The target is an HTH cro/C1-type domain-containing protein from Alphaproteobacteria, and the sequence shown may be a single domain of it.

Target sequence: MALFFDRQWFEEKLAERELNQRILAAAAGMSEAELALAFKDQRELSAEEVGIFADLLGVPAAEIADRAGISTPVPGQGDLTGRLLALEKKVAALEAEIARLKGR

Starting antibody Fv: VH: QVQLKQSGPGLVQPSQSLSITCTVSGFSGTTYNDHWVRQSPGKGLEWLGVIRSDGSTDYNTPFTSRLSINKDNSKSQVFFKMNSLQSNDTAIYYCARVDLDESSIFLYWGQGTLVTVSA VL: DILLTQSPVILSVSPGERVSFSCRASQSVVILLHWYQQRTNGSPRLLIKYASILADGIPSRFSGSGSGTDFTLSINSVESEDIADYYCQQSASYPRTFGAGTKLELK

The site comprises Arg17, Arg22, Ile23, Ala26, Ala27, Ile52, Asp55 and Leu56 in helices, and Glu18, Leu19 and Asn20 in a loop. All structures and binding effects described here are computed, not measured. Binder residues carry the prefix VH or VL and are numbered sequentially along each chain; unprefixed residues are the target's. Each step is compared with the baseline, the best design up to that point.

Step 1 swaps VH Ser103 to Leu and VL Leu32 to Ile. From what the model says, this greatly diminishes binding. In CDR-H3, VH Leu103 only grazes Asn20, to which serine donated or offered a hydrogen bond. In CDR-L1, VL Ile32 keeps leucine's contacts with Leu19 and Leu56, although its branching may fit less well. Glu18 also trades its hydrogen bond with VL Tyr94 for one with VH His35.

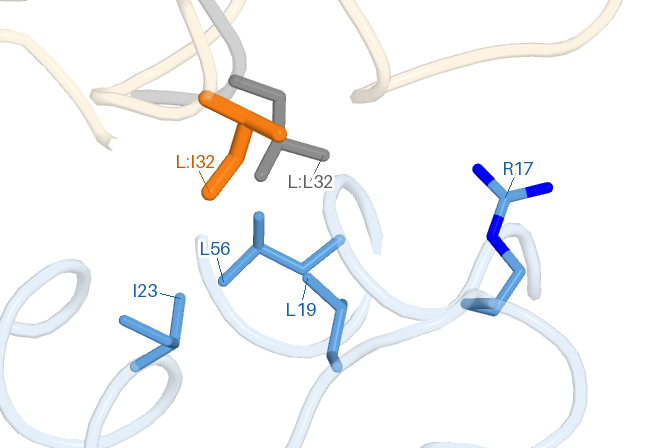
VL Leu32 to Ile near Leu19 and Leu56, with the old side chain gray, the new one orange and target residues blue. Only one of the repeated predictions is pictured each time, with dashes for its possible hydrogen bonds; the discussion ignores those that don't recur across predictions.

Step 2 swaps VH Arg52 to Gln and VL Ser28 to Gly. The variant's predicted engagement with the target fades. VH Arg52, in CDR-H2, lies at the edge of Glu18, and glutamine gives up both that contact and the complementary charge. VL position 28 makes no lasting contact either way. Glu18 again switches from VL Tyr94 to VH His35.

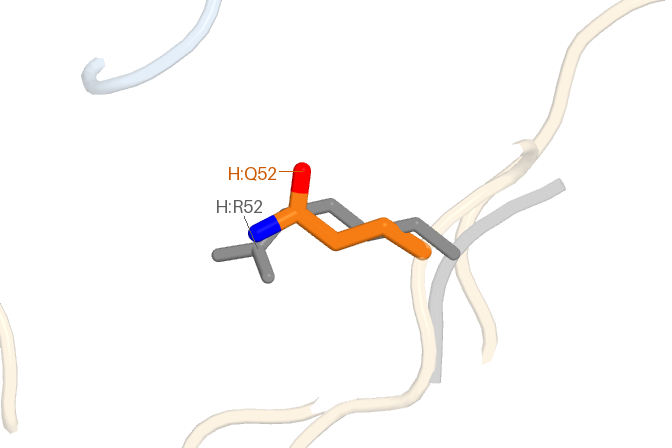
VH Arg52 to Gln, with the old binder laid onto the new pose and no target residue close enough to draw.

Step 3 swaps VL Val30 to Gln and VL Leu32 to Met. According to the prediction, the pair makes the binder much worse at holding the target. The original CDR-L1 residues both rest against Leu56, with valine also meeting Asp55 and leucine Leu19. The variant cannot be placed reliably, but flexible replacements plausibly suit this patch poorly.

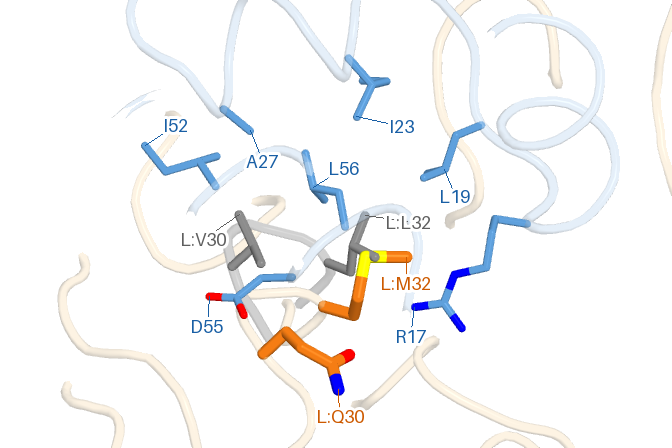
VL Leu32 to Met and VL Val30 to Gln, with Leu19, Asp55 and Leu56.

Step 4 swaps VL Ile31 to Arg and VL Tyr94 to Arg. In the model, this strongly disfavors complex formation and leaves the pose uncertain. VL Ile31 normally covers Ala26 and Ala27, which offer nothing to a charged group. VL Tyr94, in CDR-L3, normally hydrogen-bonds to Glu18, and an arginine there does not rescue the pair.

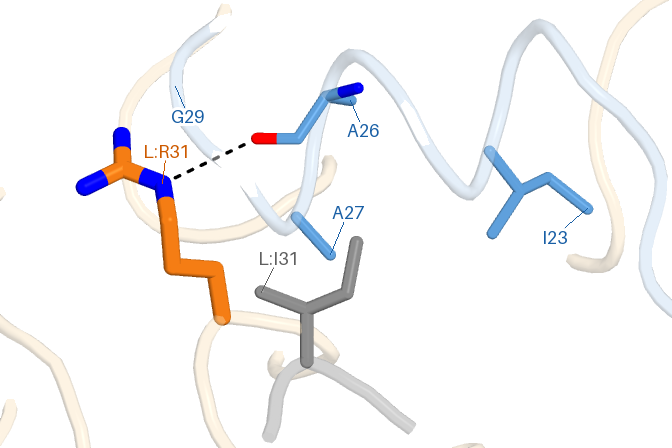
VL Ile31 to Arg beside Ile23, Ala26 and Ala27.

Step 5 swaps VL Ile31 to Tyr and VL Leu32 to Tyr. If the binder takes on both, its engagement is expected to be severely impaired. No dependable pose emerges. The rings may be too bulky for the places that aliphatic side chains fill against Ala26, Ala27, Leu19 and Leu56.

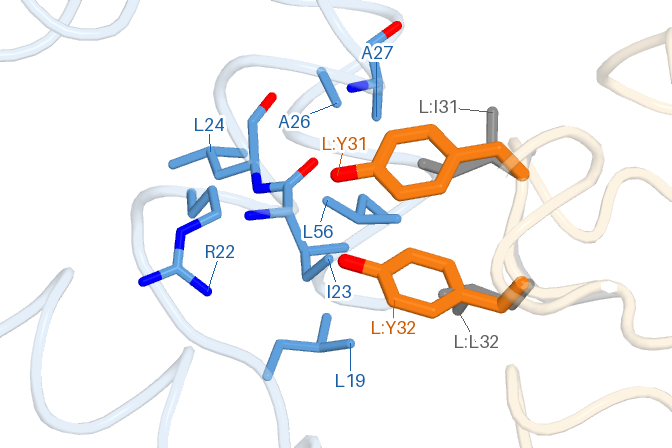
VL Leu32 to Tyr and VL Ile31 to Tyr, laid onto the earlier pose, near Leu19, Ala26, Ala27 and Leu56.

Step 6 swaps VL Val30 to Tyr and VL Tyr50 to Val. From what the model says, this has little effect on binding. VL Val50, in CDR-L2, still meets Ile23, and VL Tyr30 still meets Asp55. The pose shifts, however, and both VL positions 30 and 32 lose Leu56, so the site appears to allow some repacking. The starting design remains the baseline.

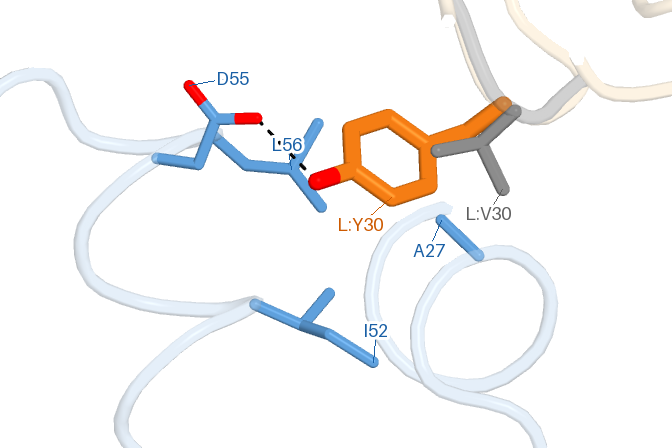
VL Val30 to Tyr near Asp55 and Leu56, with the old binder laid onto the new pose.

Step 7 swaps VH Ser104 to Asn and VL Ala92 to Lys. The variant's modelled engagement with the target intensifies. VH Asn104 hydrogen-bonds to the Glu18 backbone, whereas serine had no stable partner. VL Lys92 replaces a backbone hydrogen bond to Arg17 with a salt bridge to Asp55, which also gains a hydrogen bond from VL Ser28. Together these seem to outweigh the lysine's proximity to positive Arg17 and the loss of VH Leu100's contact with Glu18. Both swaps enter the baseline.

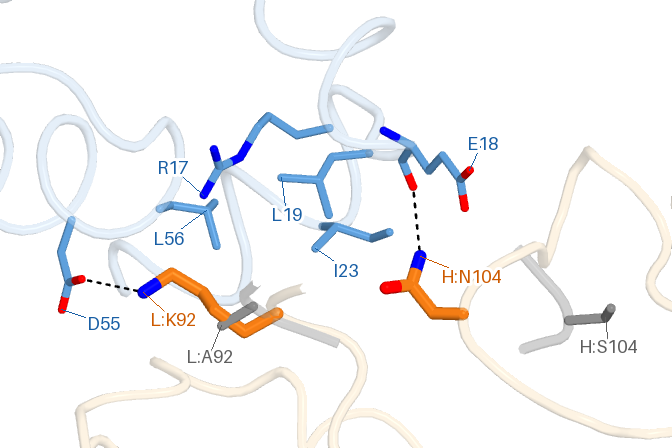
VL Ala92 to Lys and VH Ser104 to Asn, with Arg17, Glu18 and Asp55.

Step 8 swaps VL Leu32 to Asp and VL Lys92 to Arg. According to the prediction, this makes the binder far worse at holding the target, with no trustworthy pose. Arginine retains the charge that pairs with Asp55, so the likelier cause is a carboxylate facing nonpolar Leu19 and Leu56.

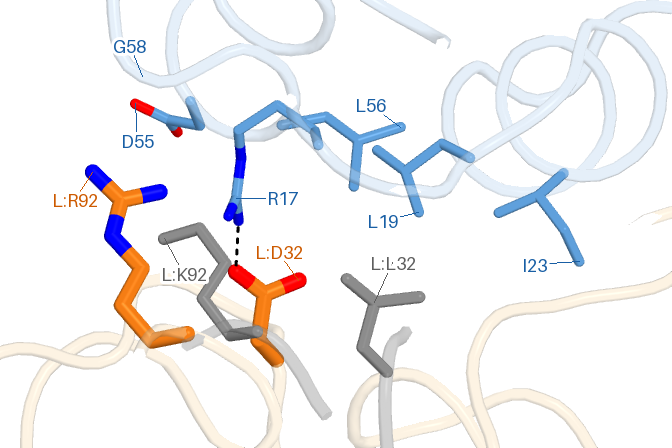
VL Lys92 to Arg and VL Leu32 to Asp, with Arg17, Leu19, Asp55 and Leu56.

Step 9 swaps VH Glu102 to Asp and VL Ile53 to Glu. In the model, this favors complex formation. The shorter VH Asp102 loses the salt bridge to Arg22 and merely brushes Arg22 and Ile23. VL Glu53, at a previously idle CDR-L2 position, takes over that bridge, perhaps with better geometry. Both swaps are carried forward.

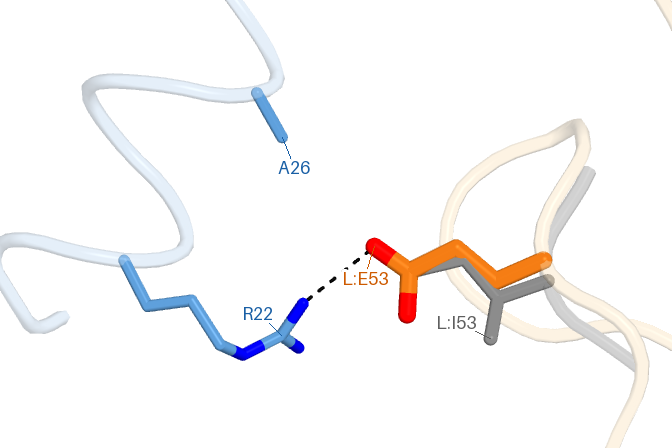
VL Ile53 to Glu beside Arg22 and Ala26.

Step 10 swaps VH Asn104 to Val and VH Phe106 to Leu. If the binder takes on both, its engagement is predicted to be preserved. Valine exchanges the bond to the Glu18 backbone for packing against Glu18 and Leu19, while VH position 106 stays off the target. Neighbors may compensate: VH Ser103 now bonds to that backbone, VH Asn33 to Glu18, and VH Asp102 pairs with Arg22. Neither swap is kept.

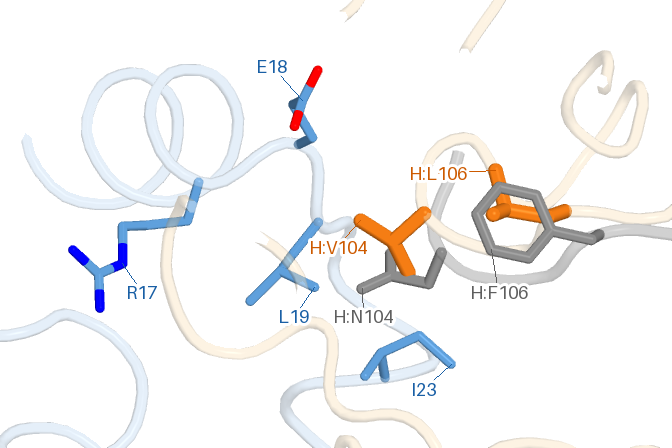
VH Asn104 to Val and VH Phe106 to Leu, with Glu18 and Leu19.

Step 11 swaps VH Asp54 to Gly and VH Ser103 to Lys. From what the model says, binding hardly changes. VH position 54 lies clear of the target throughout, and lysine leans on Glu18 as serine does in the baseline, without forming a salt bridge. VL Lys49 also comes near the like-charged Arg22. The baseline stands.

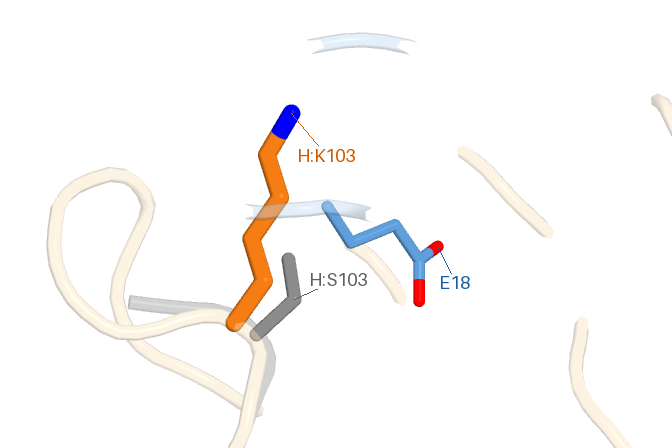
VH Ser103 to Lys beside Glu18.

Step 12 swaps VL Ile31 to Tyr and VL Glu53 to Phe. The variant's computed engagement fades sharply, and its placement is unreliable. Phenylalanine cannot maintain the salt bridge to Arg22, and tyrosine again brings bulk to the position over Ala26 and Ala27. Either could account for the loss.

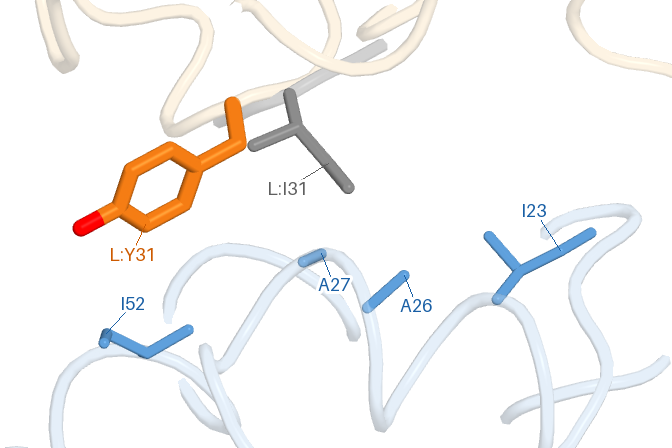
VL Ile31 to Tyr near Ile23, Ala26 and Ala27.

Step 13 swaps VH Arg52 to Gln and VL Val30 to Glu. According to the prediction, the binder becomes much worse at holding the target, and the pose is unresolved. In the baseline, VH Arg52 forms a salt bridge with Glu18, which glutamine cannot do. VL Glu30 would also bring negative charge to Asp55 and nonpolar Leu56.

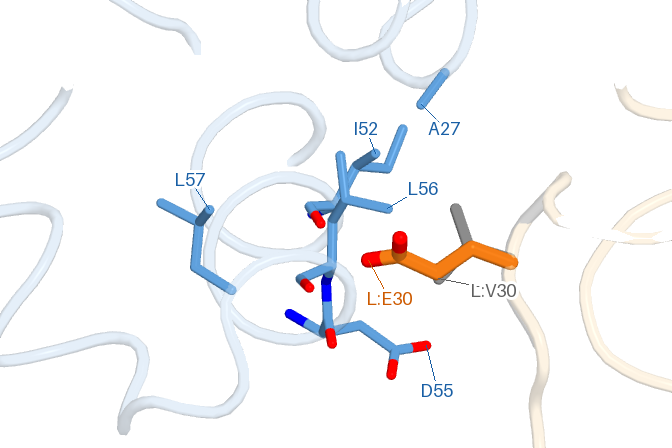
VL Val30 to Glu, laid onto the earlier pose, near Asp55 and Leu56.

Step 14 swaps VL Glu53 to Pro and VL Tyr94 to Trp. In the model, this heavily disfavors complex formation. Proline abandons Arg22, and tryptophan only skims Glu18, against which tyrosine both packed and hydrogen-bonded. The salt bridge from VL Arg96 to Glu18 also disappears, and a new contact between VL Val30 and Ala27 apparently does little to compensate.

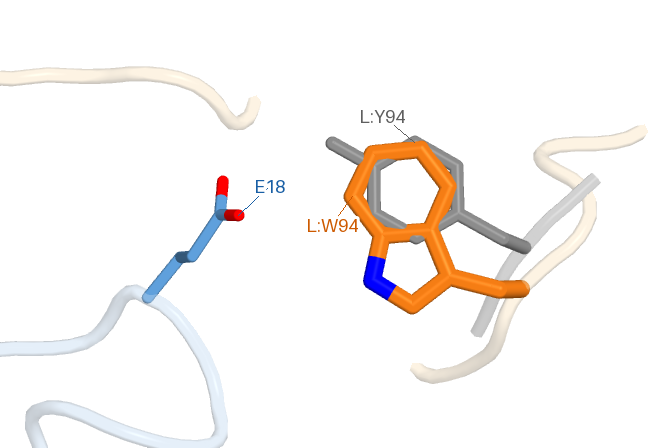
VL Tyr94 to Trp beside Glu18.

Step 15 swaps VH Asp102 to Glu and VH Ile105 to Val. If the binder takes on both, its modelled engagement is essentially preserved. Glutamate restores its bridge to Arg22, VH position 105 remains out of contact, and VH Ser103 slips off Glu18. Because this reverses one swap from step 9 without evident cost, VL Glu53 probably supplied that gain. The baseline is unchanged.

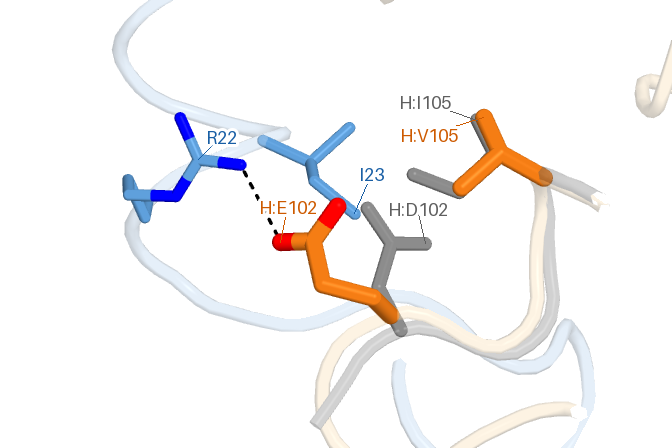
VH Asp102 to Glu and VH Ile105 to Val, with Arg22 and Ile23.

Step 16 swaps VL Ile31 to Tyr and VL Tyr94 to Phe. From what the model says, this greatly diminishes binding. VL Tyr31 meets Ile23 and Ala26 but loses Ala27. VL Phe94, lacking the hydroxyl, leaves Glu18 for Arg17. Although VH Asn33 and VH His35 gain bonds to Glu18, VH Arg52 and VH Ser103 let go of it, and VL Ser28 releases Asp55.

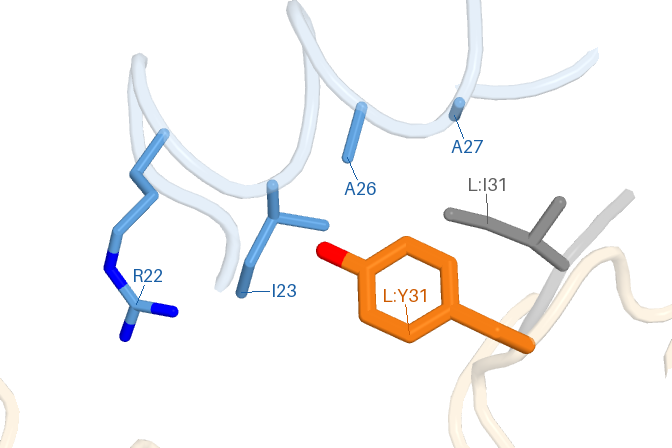
VL Ile31 to Tyr with Arg22, Ile23, Ala26 and Ala27.

The best design is that of step 9, carrying VH Asp102, VH Asn104, VL Glu53 and VL Lys92. It is predicted to bind far better than the start, with a confidently modelled interface.

Final Fv: VH: QVQLKQSGPGLVQPSQSLSITCTVSGFSGTTYNDHWVRQSPGKGLEWLGVIRSDGSTDYNTPFTSRLSINKDNSKSQVFFKMNSLQSNDTAIYYCARVDLDDSNIFLYWGQGTLVTVSA VL: DILLTQSPVILSVSPGERVSFSCRASQSVVILLHWYQQRTNGSPRLLIKYASELADGIPSRFSGSGSGTDFTLSINSVESEDIADYYCQQSKSYPRTFGAGTKLELK

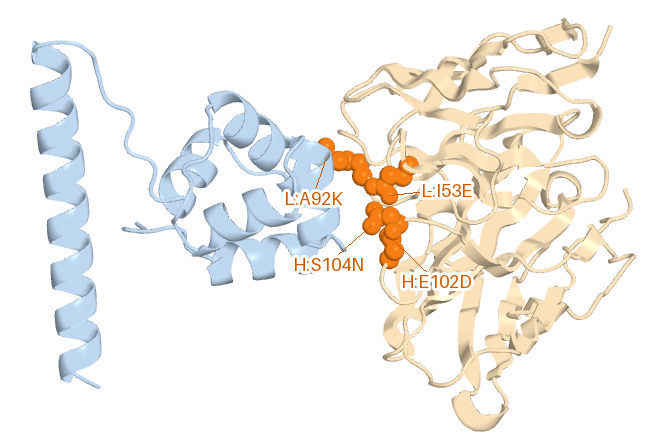
The final complex, with the target pale blue, the binder pale orange and side chains that differ from the start as orange spheres.

The predictions favor a nonpolar center ringed by complementary charges, although paired swaps leave individual contributions uncertain. The center suits aliphatic side chains: VL Val30 and VL Leu32 against Leu56 and Leu19, and VL Ile31 over Ala26 and Ala27, with VL Tyr50 covering Ile23. Around it, Glu18 is best served by VH Arg52, VL Arg96 and the hydroxyl of VL Tyr94, Arg22 by an acid at VL position 53, and Asp55 by VL Lys92 and VL Ser28. VH positions 102 to 104 tolerate more variation. The predictions argue against replacing VL Ile31, VL Leu32 or VL Tyr94, putting glutamine or glutamate at VL position 30, or removing the charge from VH Arg52 or VL Glu53.